# Nanobody mutations against an Lrp/AsnC family regulator

The target is an Lrp/AsnC family transcriptional regulator from Phocaeicola paurosaccharolyticus.

Target sequence: MYTAIVDADRIDRGFTVYCNIGFKQINRSLTDEFREQANSWDEVTECYNVSGDFDFIMKVSVQGMKEYQEFILHKVGALEYVSRIQSIFVMETLKQSYGVRL

Starting nanobody, numbered sequentially along its chain: QVQLVESGGGLVQAGGSLRLSCTASGYTSSFAREAWYRQAPGKERELVAAILRDGTERYADSVKGRFTISRDNTKNTVSLQMDSLKPEDTAVYYCNAIEVPNGNADWRVFWGQGTQVTVSS

Computed backbone of the complex, before any changes:
């Protein structure tokens, strides 16, 4: 399988936010539902189930703050099991690598 | 903690009207978005209407022209006026509110317990 790595700035989707997602109460069934939802959202390029105070972290790439707010308000905020969304805005990419040096 | 309480549901004949209300306890009406969703038995929860902080309104196609969302900041209440009701509008209606503090970093999502609307033919 081949995939292309596209520079988000060149396709006008350079606004990057890492979203910490908290559920009201987490379980396996809701995790599976969220996996399907996150996979359906073109705005989401990465999604992880994480440890700590939040249950998931998503990497979101959109055109700007307005598009991010629309994504949160109408997609993520519409999920009945989501209670908190913490946004961590990327100000500058200092390093990005898609492999491990051997 | 914010609590949302719905009221105004009930049984009504087709062609009739109902007005749903959702009151936020202990809140001063700084929600980024308030919305009504509905869920009929065996179906997914769907957006009915939403109102943003700036007053922008959004409606599902199936209710446009029949339903009106409104907000009363003095009572911390969001309402849904439902006119020309049809049997297919039968569902549990849920209030949804999204709070965002200054800076757009910490979003809180709240849901009410729901109120039943039944439209008889």
């Amino acid at each position: 399988m081949y995939t292309a790595i596209v520079d988000a700035d060149r396709i006008d989707r350079g606004f990057t936010v890492y979203c910490n997602i908290g559920f009201k109460q987490i379980n396996r069934s809701l995790t599976d539902e969220f996996r399907e939802q996150a996979n359906s959202w073109d705005e989401v390029t990465e999604c992880y189930n994480v440890s700590g105070d939040f249950d998931f972290i998503m990497k979101v790439s959109v055109q700007g703050m307005k598009e991010y707010q629309e994504f949160i308000l109408h997609k993520v905020g519409a999920l009945e099991y989501v209670s908190r969304i913490q946004s961590i805005f990327v100000m500058e990419t200092l390093k990005q690598s898609y492999g491990v040096r051997l | 903690q914010v609590q949302l309480v719905e009221s105004g549901g009930g049984l009504v004949q087709a062609g009739g009207s109902l007005r749903l209300s959702c009151t936020a306890s202990g809140y001063t009406s700084s929600f980024a978005r308030e919305a009504w969703y509905r869920q009929a038995p065996g179906k997914e929860r769907e957006l009915v209407a939403a109102i943003l902080r700036d007053g922008t309104e959004r409606y599902a196609d199936s209710v446009k022209g029949r339903f009106t969302i409104s907000r009363d900041n003095t009572k911390n209440t969001v309402s849904l006026q439902m006119d020309s009701l049809k049997p297919e509008d039968t569902a549990v209606y849920y209030c949804n509110a999204i709070e965002v503090p200054n800076g757009n970093a910490d979003w809180r999502v709240f849901w009410g317990q729901g109120t039943q609307v039944t439209v008889s033919s």

All structures and binding changes here are computed predictions, not measurements.

## Trial 1

Q: What does R33K in the binder's CDR1 do?

A: It is expected to help greatly and enters the working design. Both side chains lie against target L73 and H74 and hydrogen-bond to the L73 backbone. Lysine gives up arginine's hydrogen bond to H74, while binder W111 gains one to the target's L79 backbone. These small changes do not readily explain so large a gain.

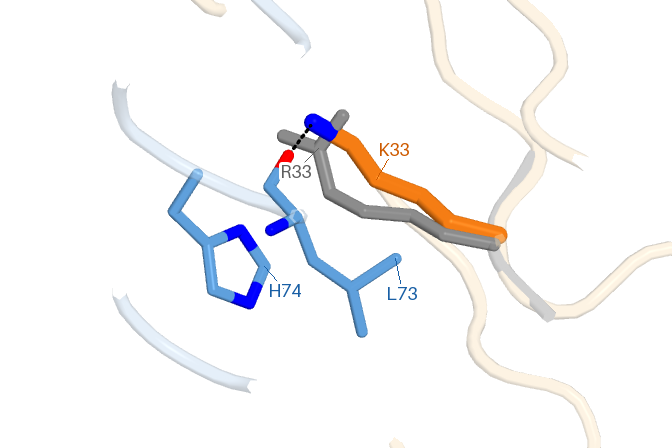
R33K beside target L73 and H74, with the old side chain gray, the new one orange and target residues blue. Each close-up shows one of several predicted models, with close polar atoms joined by dashes; the discussion ignores those that don't recur across predictions.

## Trial 2

Q: How does W107Y in CDR3 fare?

A: This variant is predicted to bind more tightly and becomes the working design. Tyrosine keeps tryptophan's packing against target I72, L73 and I85 and its backbone pairing with I85. Contacts with target Q69 and S87 disappear, as do those between binder W111 and target L79. The smaller ring may fit this hydrophobic patch more comfortably.

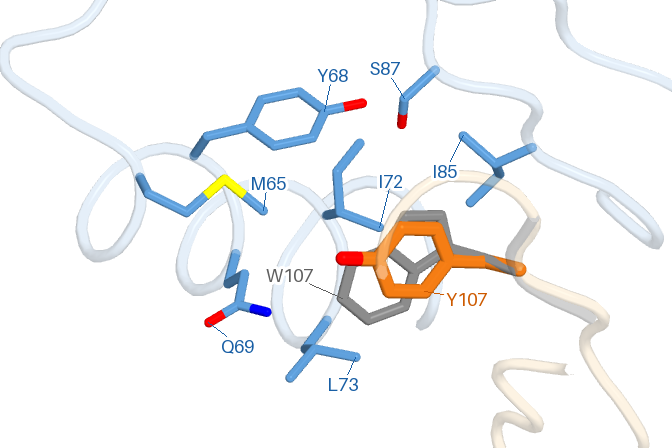
W107Y among target residues including Q69, I72, L73 and I85.

## Trial 3

Q: What happens when CDR3 takes V100A, N104G and D106E?

A: The result is expected to be a stronger binder, so all three are carried forward. Binder position 100 has no lasting contact either way. Position 104 trades packing against target M65 for a backbone hydrogen bond to S87. Position 106 loses its salt bridge to target R84 and only grazes I85 and Q86, while binder V109 gains contact with target V82. Glycine's flexibility might help the loop follow the target strand, but no single mutation can be credited.

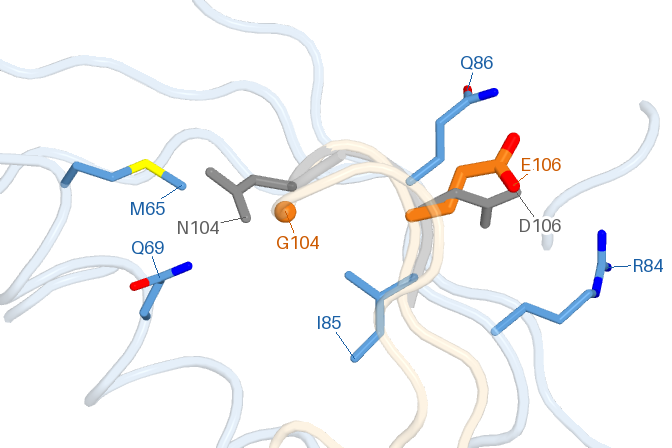
N104G and D106E with target M65, Q69, R84, I85 and Q86.

## Trial 4

Q: What about L52V in CDR2 with E106S and V109M in CDR3?

A: Predicted binding is about the same, and the working design stands. Binder positions 52 and 106 only brush the target before and after. Methionine at 109 preserves valine's contacts with target V82 and S83 and also reaches I85, with no evident net benefit.

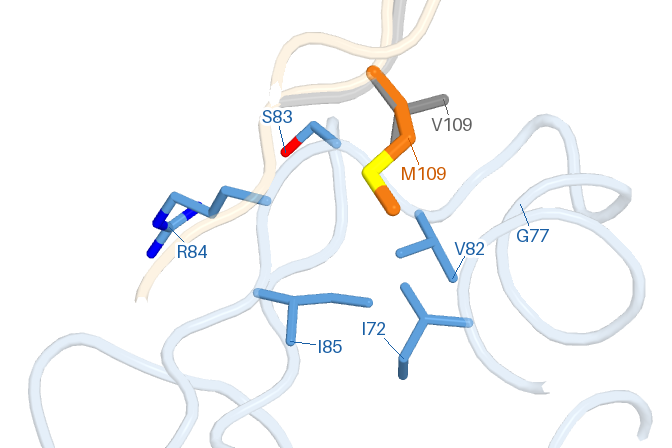
V109M with target residues including V82, S83 and I85.

## Trial 5

Q: What follows from Y107V in CDR3?

A: It is expected to hurt, so tyrosine stays. Valine holds on to target I72 and I85 but loses L73, although binder E106 gains a hydrogen bond to target Q86. Valine is probably too short to cover the hydrophobic patch.

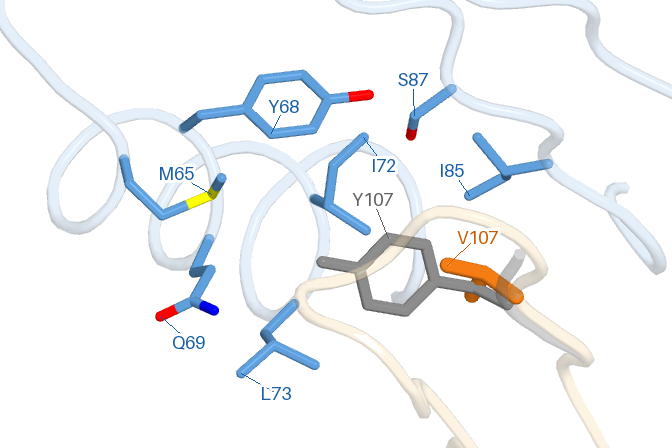
Y107V among target residues including I72, L73 and I85.

## Trial 6

Q: What is the effect of S30P in CDR1?

A: Little change in binding is predicted, and it is not kept. Neither serine nor proline makes lasting contact with the target.

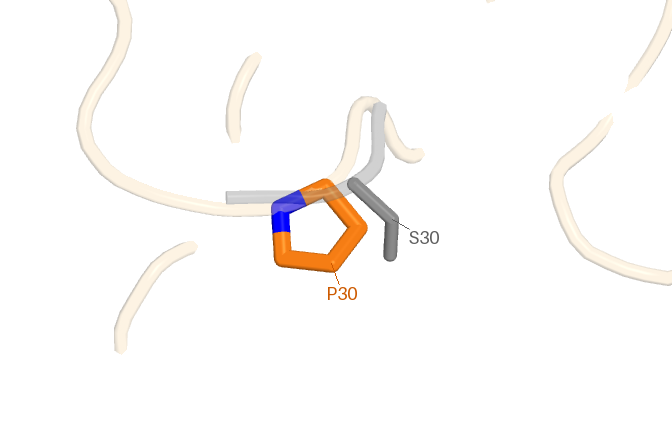
S30P, with no target residue near enough to draw.

## Trial 7

Q: How do A32S in CDR1, R58G in CDR2 and I98V in CDR3 fare together?

A: This variant is predicted to bind far more weakly and is set aside. Serine loosens binder position 32's contact with target L73. Glycine removes arginine's salt bridge to target E70 and its packing against H74, and valine keeps target L73 but loses G77. Binder K33 also loses target H74. New hydrogen bonds from binder N96 and W111 to the target backbone apparently cannot offset this thinner coverage of the helix, though each mutation's share is unknown.

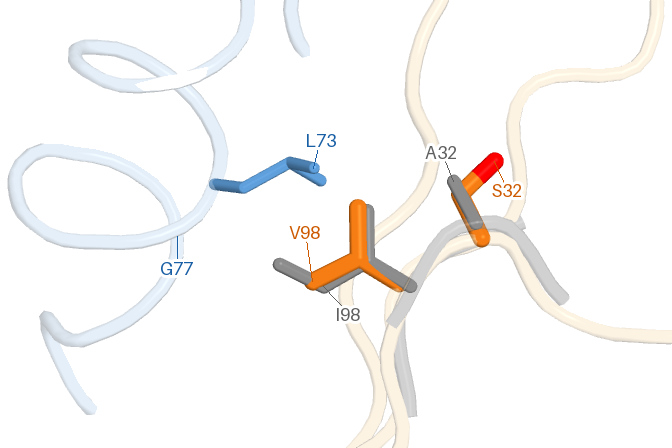
I98V and A32S beside target L73 and G77.

## Trial 8

Q: What does T56G in CDR2 do?

A: It is expected to be roughly neutral, so threonine remains. Neither residue steadily engages the target.

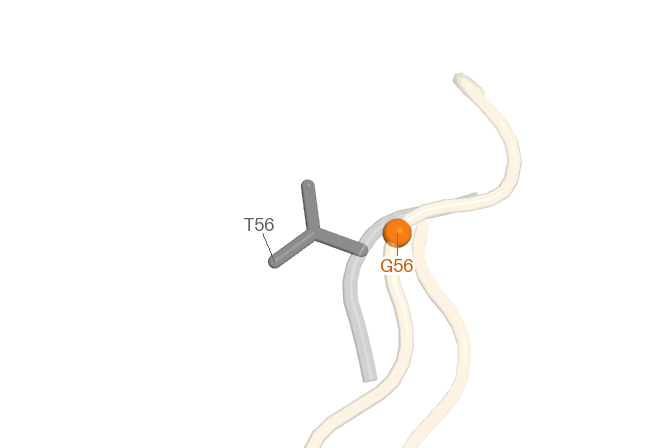
T56G, with no target residue close enough to show.

## Trial 9

Q: And E34M in CDR1?

A: Computed binding hardly moves, and glutamate stays. Although next to binder K33, this position makes no consistent target contact, whether charged or hydrophobic.

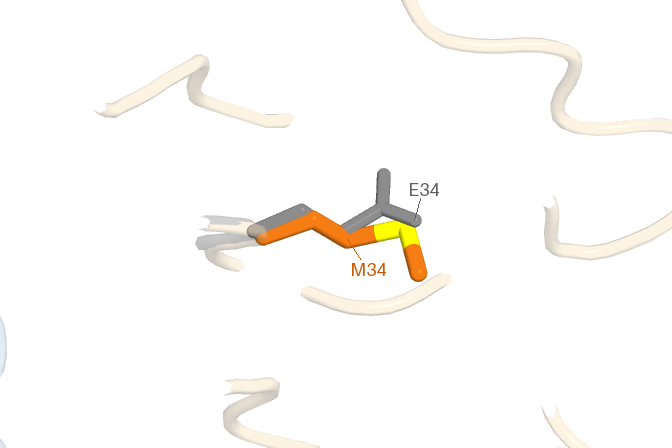
E34M, with no target residue within drawing range.

## Trial 10

Q: What happens with S29G in CDR1?

A: Binding is predicted to stay much the same, leaving the working design unchanged. Neither serine nor glycine has a stable partner on the target.

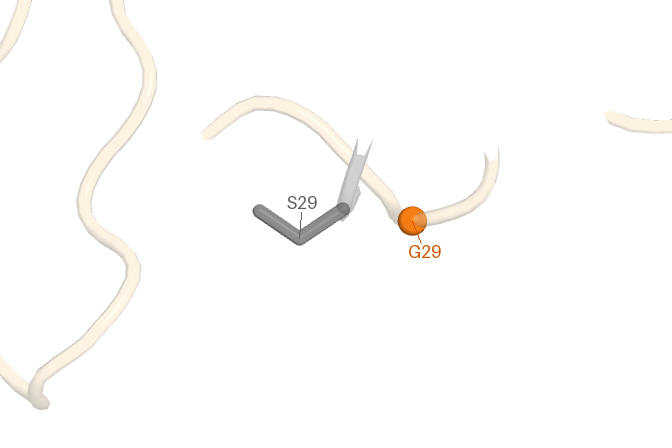
S29G, with the target too distant to draw.

## Trial 11

Q: What comes of I98V, A105D and V109G in CDR3?

A: The combination is expected to be a much weaker binder and is dropped. Binder position 98 again loses target G77, and binder K33 loses target H74. Glycine at 109 keeps the backbone pairing with target S83 but gives up packing against V82 and S83. Aspartate at 105 still pairs with the target's S87 backbone. Lost hydrophobic packing is a plausible cause, though the added charge cannot be ruled out.

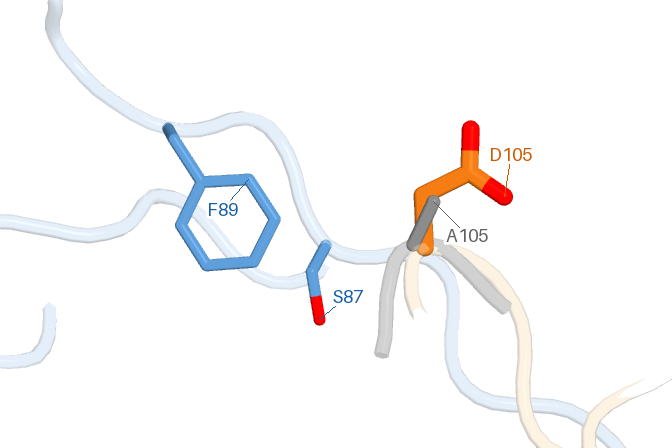
A105D beside target S87 and F89.

## Trial 12

Q: How does A105M in CDR3 fare?

A: It is expected neither to help nor to hurt appreciably, so alanine stays. The hydrogen bond to target S87 persists. It runs between backbones, which may explain why methionine is tolerated.

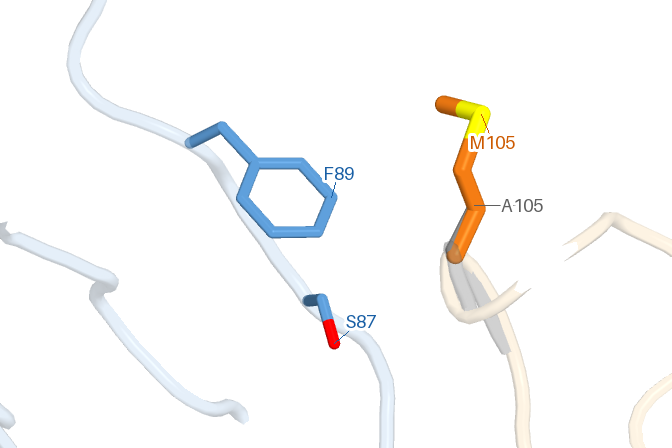
A105M beside target S87 and F89.

## Trial 13

Q: What does Y107D in CDR3 do?

A: It is expected to hurt badly and is not adopted. Aspartate retains target I85 but loses I72 and L73, and the binder shifts. Binder K33 loses its hydrogen bond to target L73, and both K33 and R58 come away from target H74, while framework Y37 and L47 find new contacts on that helix. A short, charged side chain probably suits this hydrophobic patch poorly.

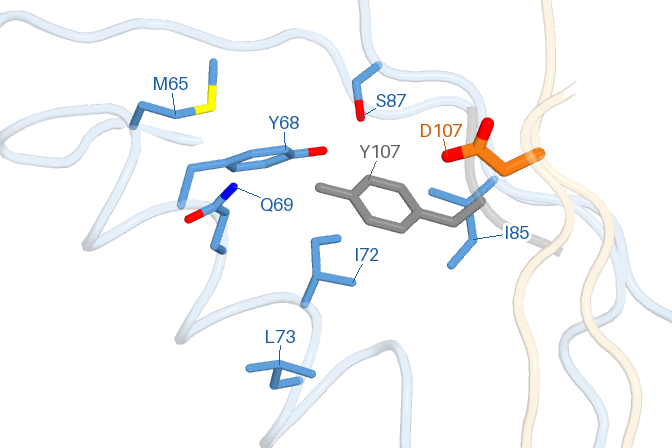
Y107D among target residues including I72, L73 and I85.

## Trial 14

Q: What about G103K in CDR3?

A: The variant is predicted to bind more weakly, so glycine stays. Glycine skims target M65 and Q69, whereas lysine finds no lasting partner, and binder G104 loses its hydrogen bond to target S87. Binder E106 gains contact with target Q86 and a salt bridge to R84, but binder R108 now brings its own positive charge near R84. The loop may need glycine's flexibility to sit well.

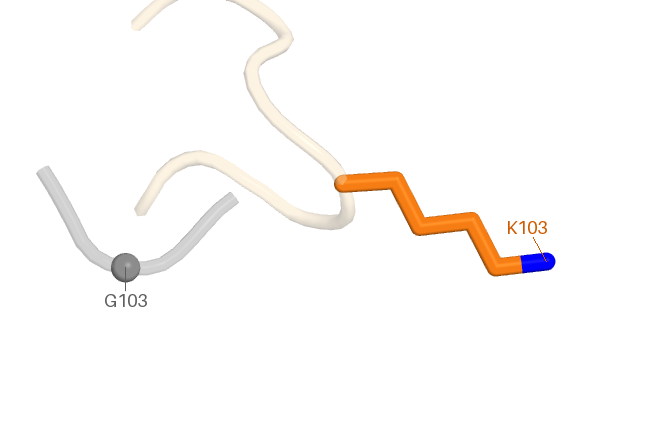
G103K, with the old binder overlaid on the new pose and no target residue near enough to draw.

## Trial 15

Q: What happens with I98S, G103H and V109M in CDR3?

A: Far weaker binding is predicted, and the working design stands. Serine at 98 loses target L73 and G77, and histidine at 103 loses glycine's light contacts. Methionine at 109 lies against target G77, V82 and I85. The binder shifts, loosening the hold of its K33 and R58 on the target helix as framework Y37 and E44 make new contacts. Losing isoleucine's hydrophobic bulk may matter, but that mutation is never tested alone.

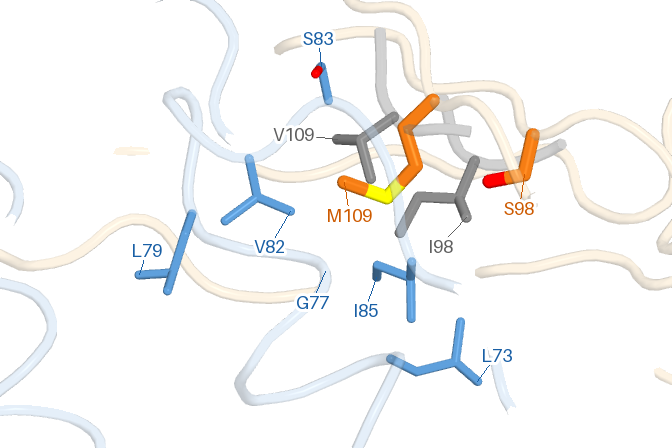
V109M and I98S with target residues including L73, G77, V82 and I85.

## Trial 16

Q: How do K33R in CDR1 and G104K and A105I in CDR3 fare?

A: Together they are expected to hurt, and none is kept. Arginine hydrogen-bonds to target H74 instead of the L73 backbone. Lysine at 104 keeps the backbone bond to target S87 and adds packing against M65 and Q69, while isoleucine at 105 adds backbone bonding to S87. Trial 1 points toward the returning arginine as a cause, but the other mutations may contribute.

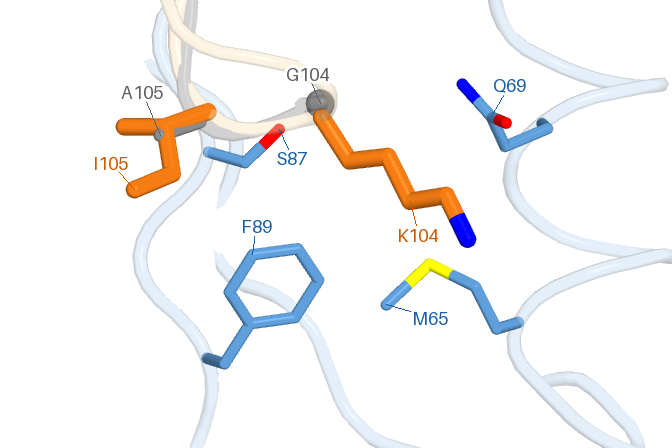
G104K and A105I with target M65, Q69, S87 and F89.

## What the target wants

The best design comes from trial 3 and carries R33K, V100A, N104G, D106E and W107Y. Its interface is confidently modelled, and it is predicted to bind far more tightly than the starting nanobody.

Final sequence: QVQLVESGGGLVQAGGSLRLSCTASGYTSSFAKEAWYRQAPGKERELVAAILRDGTERYADSVKGRFTISRDNTKNTVSLQMDSLKPEDTAVYYCNAIEAPNGGAEYRVFWGQGTQVTVSS

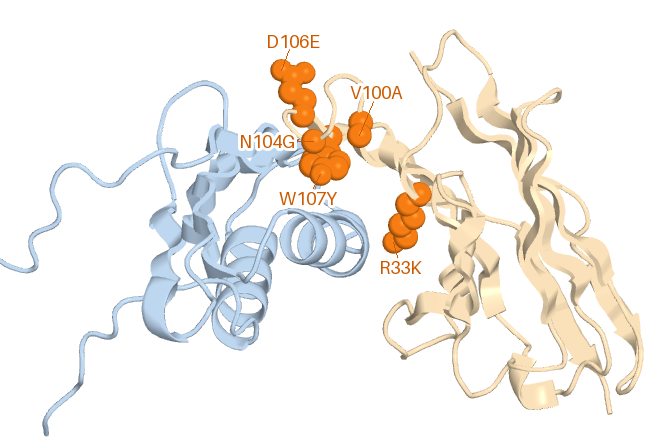
The final complex, with the target pale blue, the binder pale orange and side chains that differ from the start as orange spheres.

The predictions favor a binder that pairs the backbone of its residues 105, 107 and 109 with the target strand at S87, I85 and S83 while covering the helix around target L73. The clearest side-chain preferences are lysine over arginine at binder 33, and tyrosine at binder 107 against target I72, L73 and I85.

Less directly, combined mutations support keeping binder A32, the hydrophobic I98, valine or methionine at 109, and the positive R58 opposite target E70. Framework Y37, R45 and W111 cover target A78 to E80, but are never varied.

The predictions disfavor a short or negatively charged residue at binder 107, lysine in place of G103, and combinations that strip packing from 58, 98 or 109. The substitutions tried at binder 29, 30, 34 and 56, which lack stable target contacts, offer no predicted gain.